How does a small protein grip a surface where greasy side chains sit right beside charged ones? That is the problem posed by this bacterial HPr domain-containing protein. One helical stretch of the site offers isoleucine and leucines next to an aspartate, while a neighboring stretch presents histidine, arginine and exposed backbone.

The target sequence is: MKPLEKELTVNNPNGVHGRVASHLARIAGTYDATVHIVYEKTAIDCTAILDVLSMGLVYGTRLKIRIGGRERKKAMAEVEKLFFRRDDP

The starting binder, an 82-residue minibinder, is: MISKKDEKFLLRKLKRVIKMYRKKGREFTEASIEELVEVIYNSEEFKAMKFSSPGKSPLSKEDFRAIILKAKKEVEEELKNQ

Predicted complex (target, then binder):
Amino acid sequence: MKPLEKELTVNNPNGVHGRVASHLARIAGTYDATVHIVYEKTAIDCTAILDVLSMGLVYGTRLKIRIGGRERKKAMAEVEKLFFRRDDP
Amino acid sequence: MISKKDEKFLLRKLKRVIKMYRKKGREFTEASIEELVEVIYNSEEFKAMKFSSPGKSPLSKEDFRAIILKAKKEVEEELKNQ
Repeated sequence: MKPLEKELTVNNPNGVHGRVASHLARIAGTYDATVHIVYEKTAIDCTAILDVLSMGLVYGTRLKIRIGGRERKKAMAEVEKLFFRRDDP
Repeated sequence: MISKKDEKFLLRKLKRVIKMYRKKGREFTEASIEELVEVIYNSEEFKAMKFSSPGKSPLSKEDFRAIILKAKKEVEEELKNQ
């Protein structure tokens, strides 16, 4: 089963900060799916909130989301909604 | 209580986050500390850490807040010496 990959842009003016990272981790834990952020040749498991916060993903950053697992399509849809938001979730 | 190994690991991670705030021109304030407490303390990642000390009570929110403050002070000291 091949993972899904999609390029997304950080639309939150405050970047991927605590509330965004927490929501992303919740998506990764809700679905039968494995969610990674791929940025500058580094892949980080989105359940690792402190690692995600350390990436410095500011407003306007382009990154890839890689999602494997049985519910990868559902998880990707939720991640896209999260990254589309300009406000905190 | 948290083990010395896990505290060192947690401090390293928190300092990296705090340094990233400053690198991006953002202040790491009391509000920032409270956000980390609210977001991280009950996370699955942190639950594994707060029970790492054999025979000890779990790490409290207050103890976690103190570790964040320690990390903040350590970053401030490092920047003062540059």

Every structure and outcome here comes from a prediction model, and no binding was measured.

At the start, the binder's first helix lays K13, V17, M20 and K24 along target L50, L53, G56 and V58, with K13 also pairing with target D51. Its second helix supplies E35, V39 and I40, and its third supplies E45. Each variant makes replacements in the incumbent, the best binder so far.

## Positions 36 and 39

Is L36Y+V39T bad news for binding? Yes, predicted binding suffers. In the second helix, binder Y36 packs on target L53, which leucine only brushed. But V39 rested against target G18, S22 and I49, and the more polar threonine trades these for R19. Binder I40 also loses target L50, so the disturbed packing may outweigh the gains.

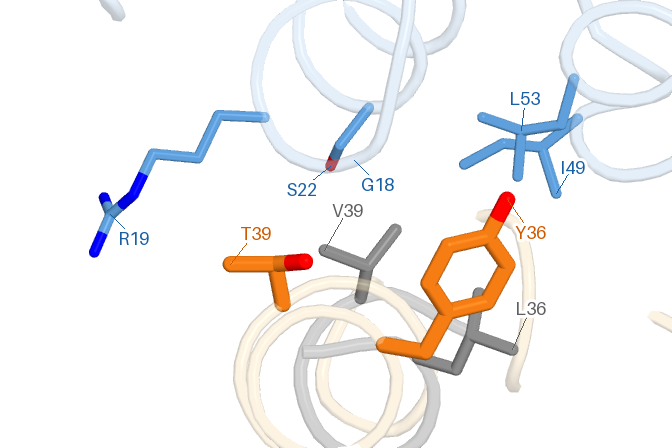
V39T and L36Y near target G18, R19, S22, I49 and L53, with old side chains gray, new ones orange and target residues blue. These views use one predicted model apiece and draw its polar contacts as dashes; the description keeps to bonds found in a majority of the models.

## Positions 26 and 45

Does R26W+E45A make a better or a worse binder? A worse one, the model says. Tryptophan in the binder's loop grazes target N14, V16 and V58 without settling. Binder A45 touches target T47 but gives up glutamate's packing on A48 and its hydrogen bond to the I49 backbone, which a methyl group cannot make.

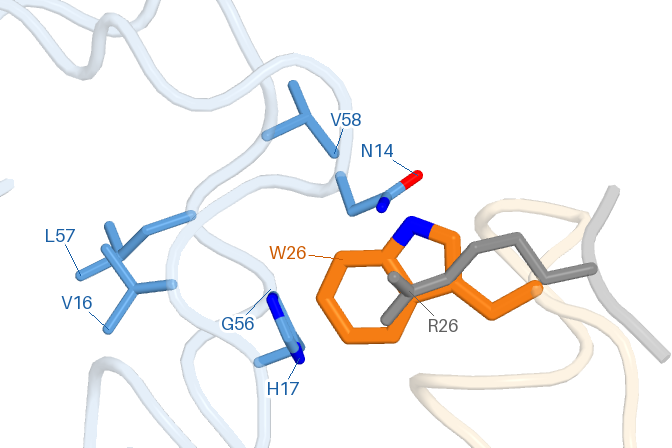
R26W beside target N14, V16, H17 and G56 to V58.

## Positions 10 and 24

Would you regret ordering L10A+K24R? Probably, as predicted binding falls sharply. In the first helix, binder L10 skimmed target L50, and K24 lay against target G56 and V58. The variant has no reliable docked arrangement, so neither the smaller alanine nor the broader arginine can be singled out.

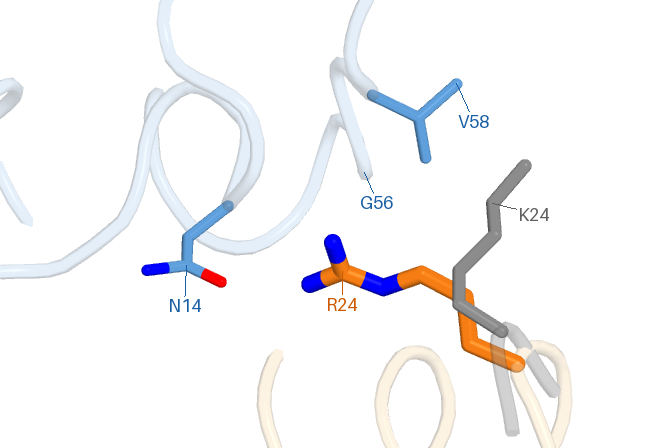
K24R near target N14, G56 and V58.

## Positions 16 and 35

Is the R16Y+E35D version a better binder than the incumbent? No, it is predicted to be poorer, and its placement is uncertain. Binder R16 only grazed target D51 and S54, whereas E35 hydrogen-bonded to target H17. Aspartate keeps the charge but is one carbon shorter and may not reach.

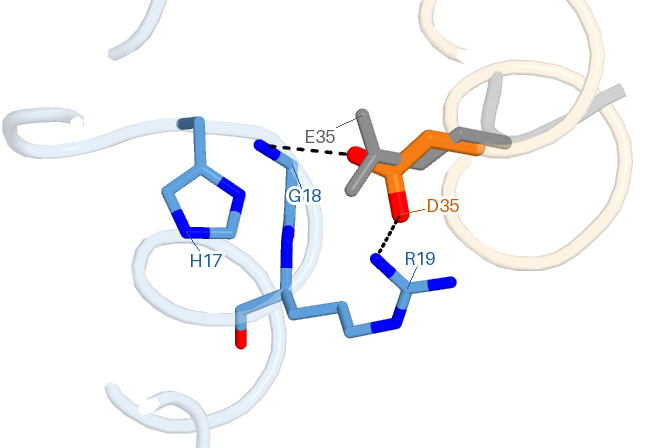
E35D beside target H17, G18 and R19.

## Positions 10 and 45

Does L10E+E45D spell trouble? Yes, computed binding drops steeply, and the model cannot place the binder with confidence. L10E puts a charge near greasy target L50, while E45D shortens the side chain that reached the target's I49 backbone. Either could be costly.

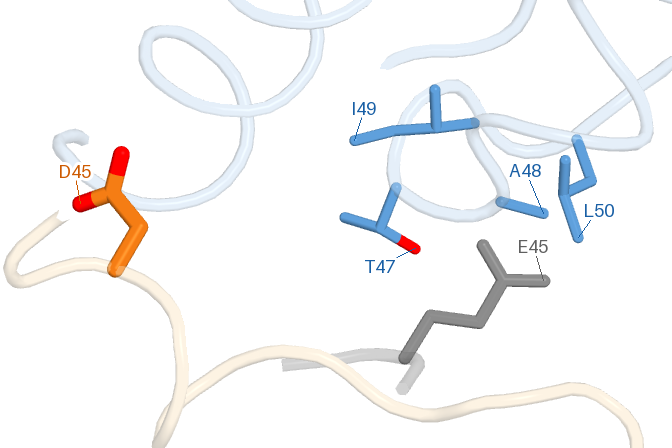
E45D, laid onto the earlier design's pose, beside target T47 to L50.

## Positions 6 and 31

Better or worse with D6N+A31D? Better, by prediction. Neither position, in the first and second helices respectively, holds a steady target contact before or after. Binder V17 gains packing on target L50, but how the replacements would cause that is unclear. Both carry forward in the new incumbent.

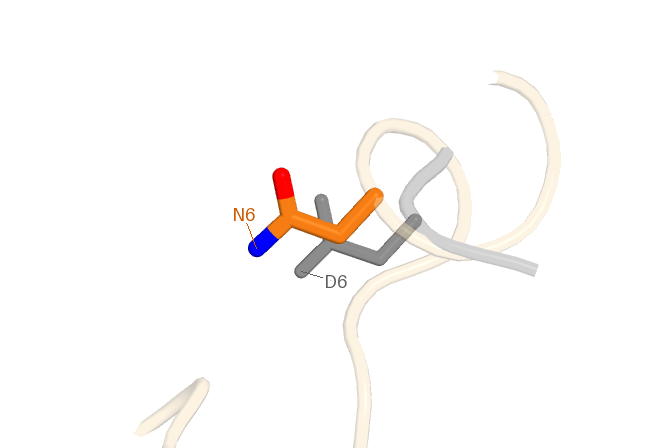
D6N, with no target residue close enough to draw.

## Positions 26 and 36

Is R26N+L36W an order you would regret? Probably, since modelled binding is much worse. In the incumbent, binder R26 hydrogen-bonds to the backbone of target N14; the shorter asparagine merely grazes V58. Binder W36 loses leucine's light touch on target L50 and L53. A new salt bridge from binder E35 to target R19 does not rescue the pair.

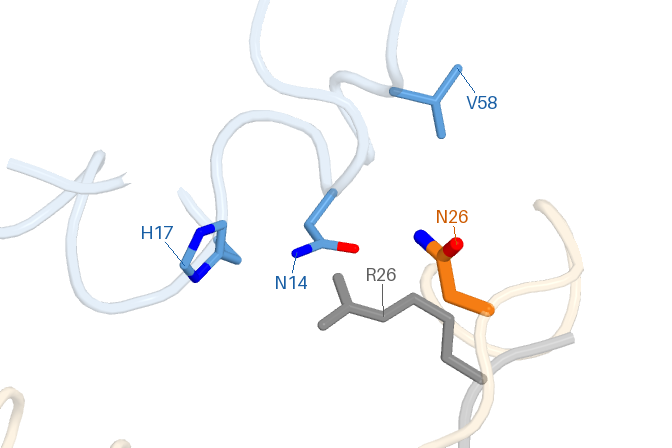
R26N near target N14, H17 and V58.

## Positions 10 and 26

Does L10A+R26F beat the incumbent? No, it is predicted to be far poorer, with no dependable pose. Phenylalanine's ring cannot donate arginine's hydrogen bond to target N14. But alanine also shrinks the side chain next to target L50, so the blame stays unassigned.

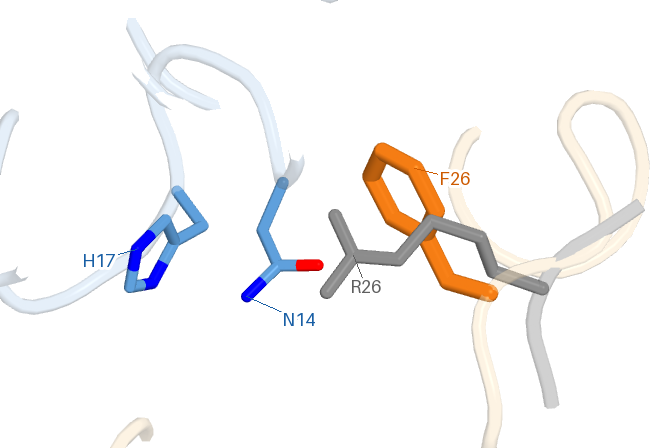
R26F near target N14 and H17.

## Positions 14 and 40

Is L14V+I40F bad news? Yes, expected binding declines. In the first helix, binder L14 packed on target L50, which the shorter valine hardly reaches. Binder F40 keeps L50 but loses I49. Hydrogen bonds from binder R26 and E35 to the target backbone also vanish, suggesting that the altered packing shifts the binder.

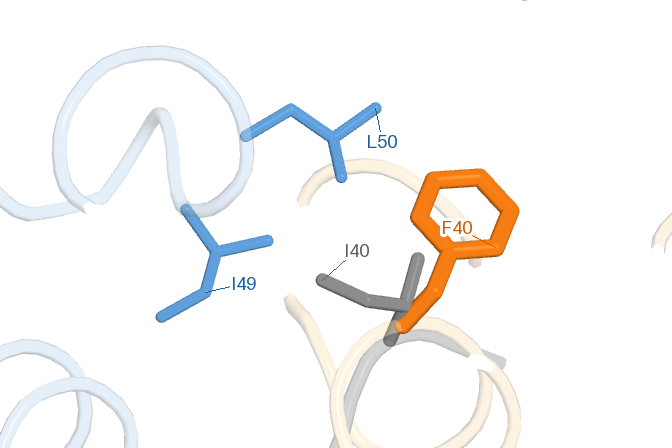
I40F beside target I49 and L50.

## Positions 36 and 40

Which way does L36F+I40M move binding? Down, in the prediction. Locally things look fine: binder F36 packs on target L53, and flexible M40 keeps isoleucine's contacts with target I49 and L50. Yet binder E35 loses its hold on target H17, G18 and R19. The neighboring ring may be nudging it out of place.

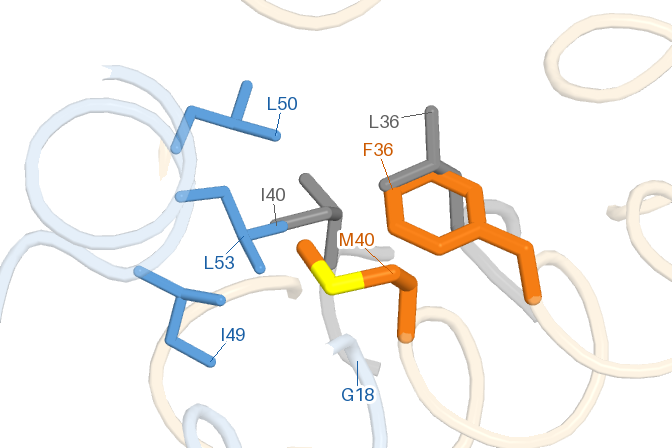
I40M and L36F near target G18, I49, L50 and L53.

## Positions 35 and 39

Would ordering E35Q+V39A be a mistake? Probably, for predicted binding is far weaker. Binder E35 hydrogen-bonded to target H17 and the R19 backbone, but neutral glutamine only skims H17, suggesting that the charge matters. Binder A39 keeps target G18 and forms a backbone hydrogen bond to S22, but no longer packs on I49.

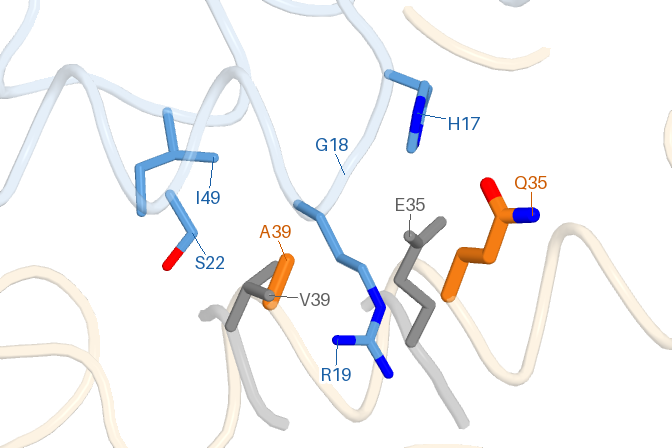
V39A and E35Q near target H17, G18, R19, S22 and I49.

## Positions 1 and 44

Is the M1P+E44Q version better than the incumbent? Yes, it is the better predicted binder, and both replacements are kept. One sits at the binder's very start, and the other removes a charge beside E45 in the third helix. Neither position steadily touches the target in either design, so contacts do not explain the gain.

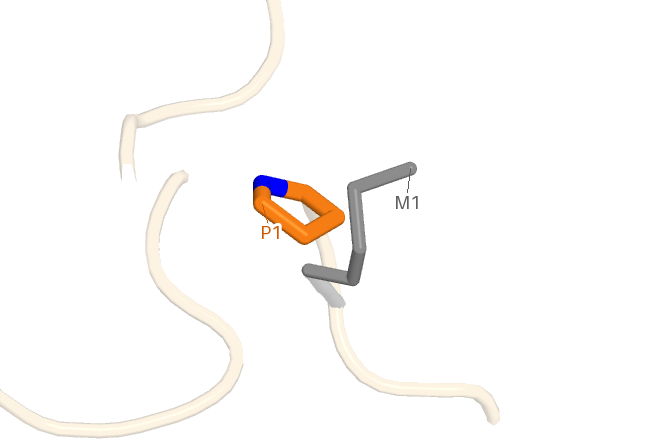
M1P, with no target residue near enough to show.

## Positions 38 and 45

Is E38K+E45D bad for binding? Yes, modelled binding suffers badly. Binder E38, in the second helix, formed a salt bridge with target R19; lysine puts positive beside positive. Binder D45 still packs on target A48 but loses the hydrogen bonds to the I49 and L50 backbone. Binder E35 and R26 lose hydrogen bonds too.

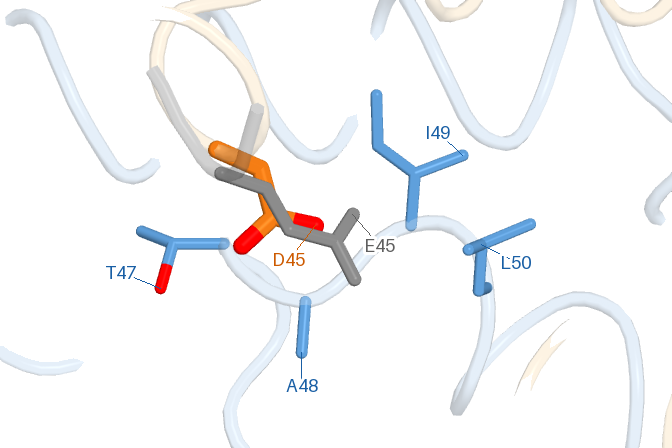
E45D beside target T47, A48, I49 and L50.

## Positions 19 and 40

Does K19R+I40F give a better binder or a worse one? Worse, as computed. Binder position 19, in the first helix, makes no steady target contact with either side chain. F40 again keeps target L50 and loses I49, and binder R26 and E35 again lose their bonds to the target backbone. That repetition points toward the phenylalanine. Binder E38 also loses its salt bridge.

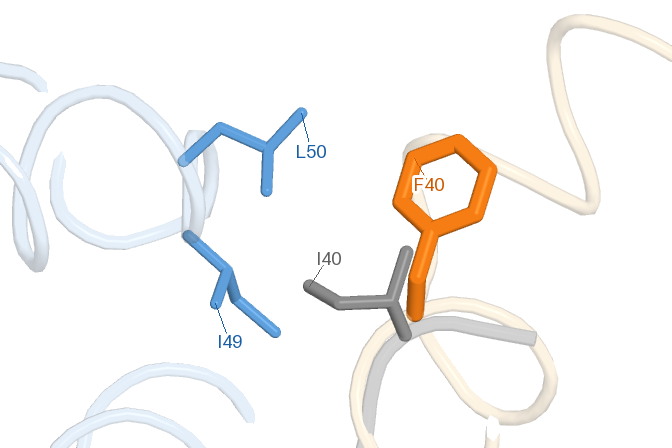
I40F against target I49 and L50.

## Positions 16 and 35 again

Any regrets about ordering R16K+E35S? Probably, as expected binding plunges. Binder K16 only brushes target S54, where arginine packed. The likelier culprit is the other replacement: E35 hydrogen-bonded to target H17, packed on G18, and engaged both the backbone and the charge of R19. Little serine holds none of these.

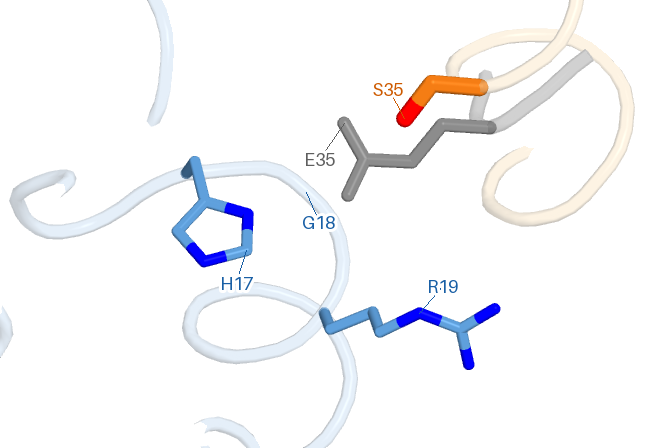
E35S near target H17, G18 and R19.

## Positions 39 and 43

Does V39K+S43N outdo the incumbent? No, it is predicted to be much poorer, and no convincing complex emerges. Binder V39 sat against target G18 and S22, where a long cation might be cramped and repelled by nearby R19. Binder S43, in a loop, only grazed target I49, and asparagine's effect there is unknown.

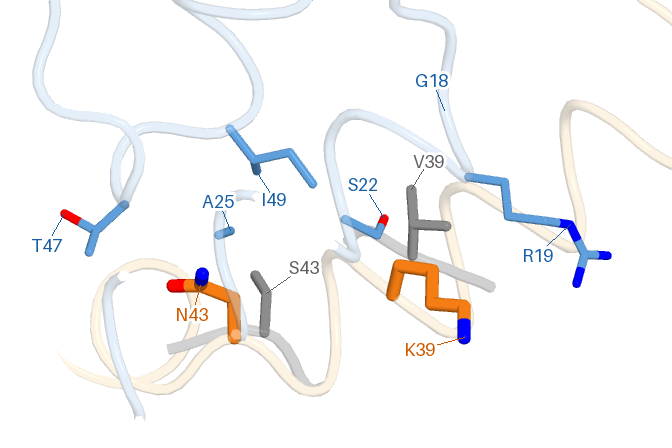
V39K and S43N near target G18, R19, S22, A25, T47 and I49.

## Positions 19 and 32

Is K19R+S32D bad news for binding? No, good news: predicted binding rises, and both replacements join the incumbent. Neither binder position 19 nor position 32, in the second helix, has a steady target contact before or after. Binder M20 gains packing on target M55, though the link is unclear. K19R's presence here strengthens the suspicion that I40F hurt their earlier pairing.

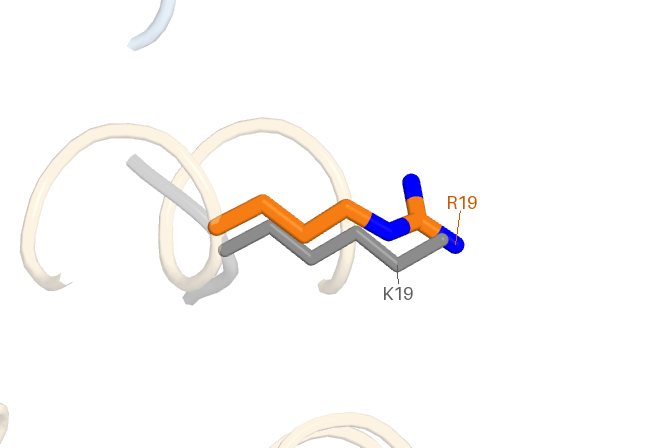
K19R, with no target residue within drawing range.

## Positions 36 and 45

Is the binder better or worse for L36A+E45D? Far worse, by prediction. Binder A36 loses leucine's slight contact with target L53. D45 only skims target T47 to L50, without glutamate's hydrogen bond to the I49 backbone. Binder L14 and I40 also lose packing on target L50 and I49 respectively, as if the whole patch had loosened.

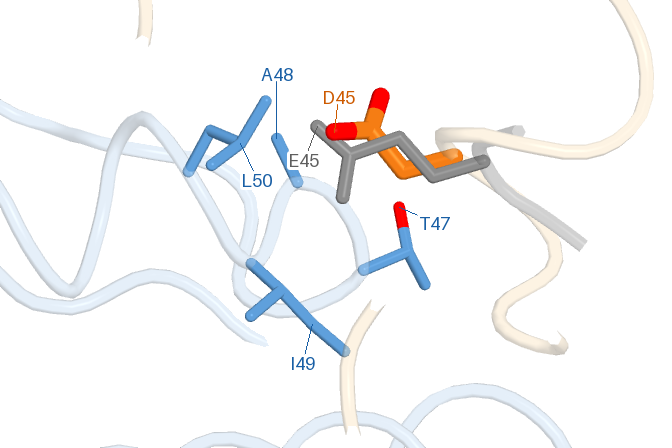
E45D next to target T47 through L50.

## What the target wants

The best design overall carries M1P+D6N+K19R+A31D+S32D+E44Q. It is predicted to bind far better than the start, with a confidently modelled interface.

Its sequence is: PISKKNEKFLLRKLKRVIRMYRKKGREFTEDDIEELVEVIYNSQEFKAMKFSSPGKSPLSKEDFRAIILKAKKEVEEELKNQ

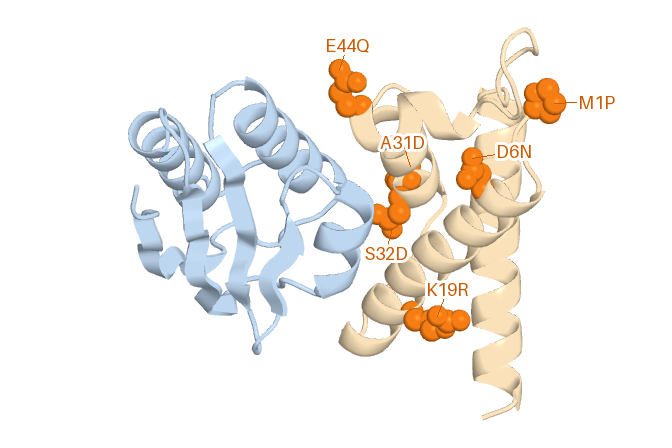
The final complex, with the target pale blue, the binder pale orange and side chains that differ from the start as orange spheres.

All the retained replacements lie at positions without steady target contacts. Because replacements came in pairs, lessons about single residues remain inferences.

The predictions favor aliphatic side chains on the target's greasy patch: binder L14, V17 and I40 over target I49, L50 and L53, with M20 across S54 to G56. They favor compact V39 against target G18 and S22, and leucine at binder positions 10 and 36. Variants with an aromatic ring at 36 or 40 all fare worse, even when they add packing.

Around that patch, the predictions favor long, charged side chains. Binder E35 reaches target H17 and R19, E38 pairs with R19, and E45 bonds to the I49 backbone. Binder K13 pairs with target D51, R16 lies on S54, K24 covers G56 and V58, and R26 reaches the N14 backbone. The changes to avoid, by these predictions, are shortening or neutralizing E35 and E45, replacing R26, and placing positive charge near target R19.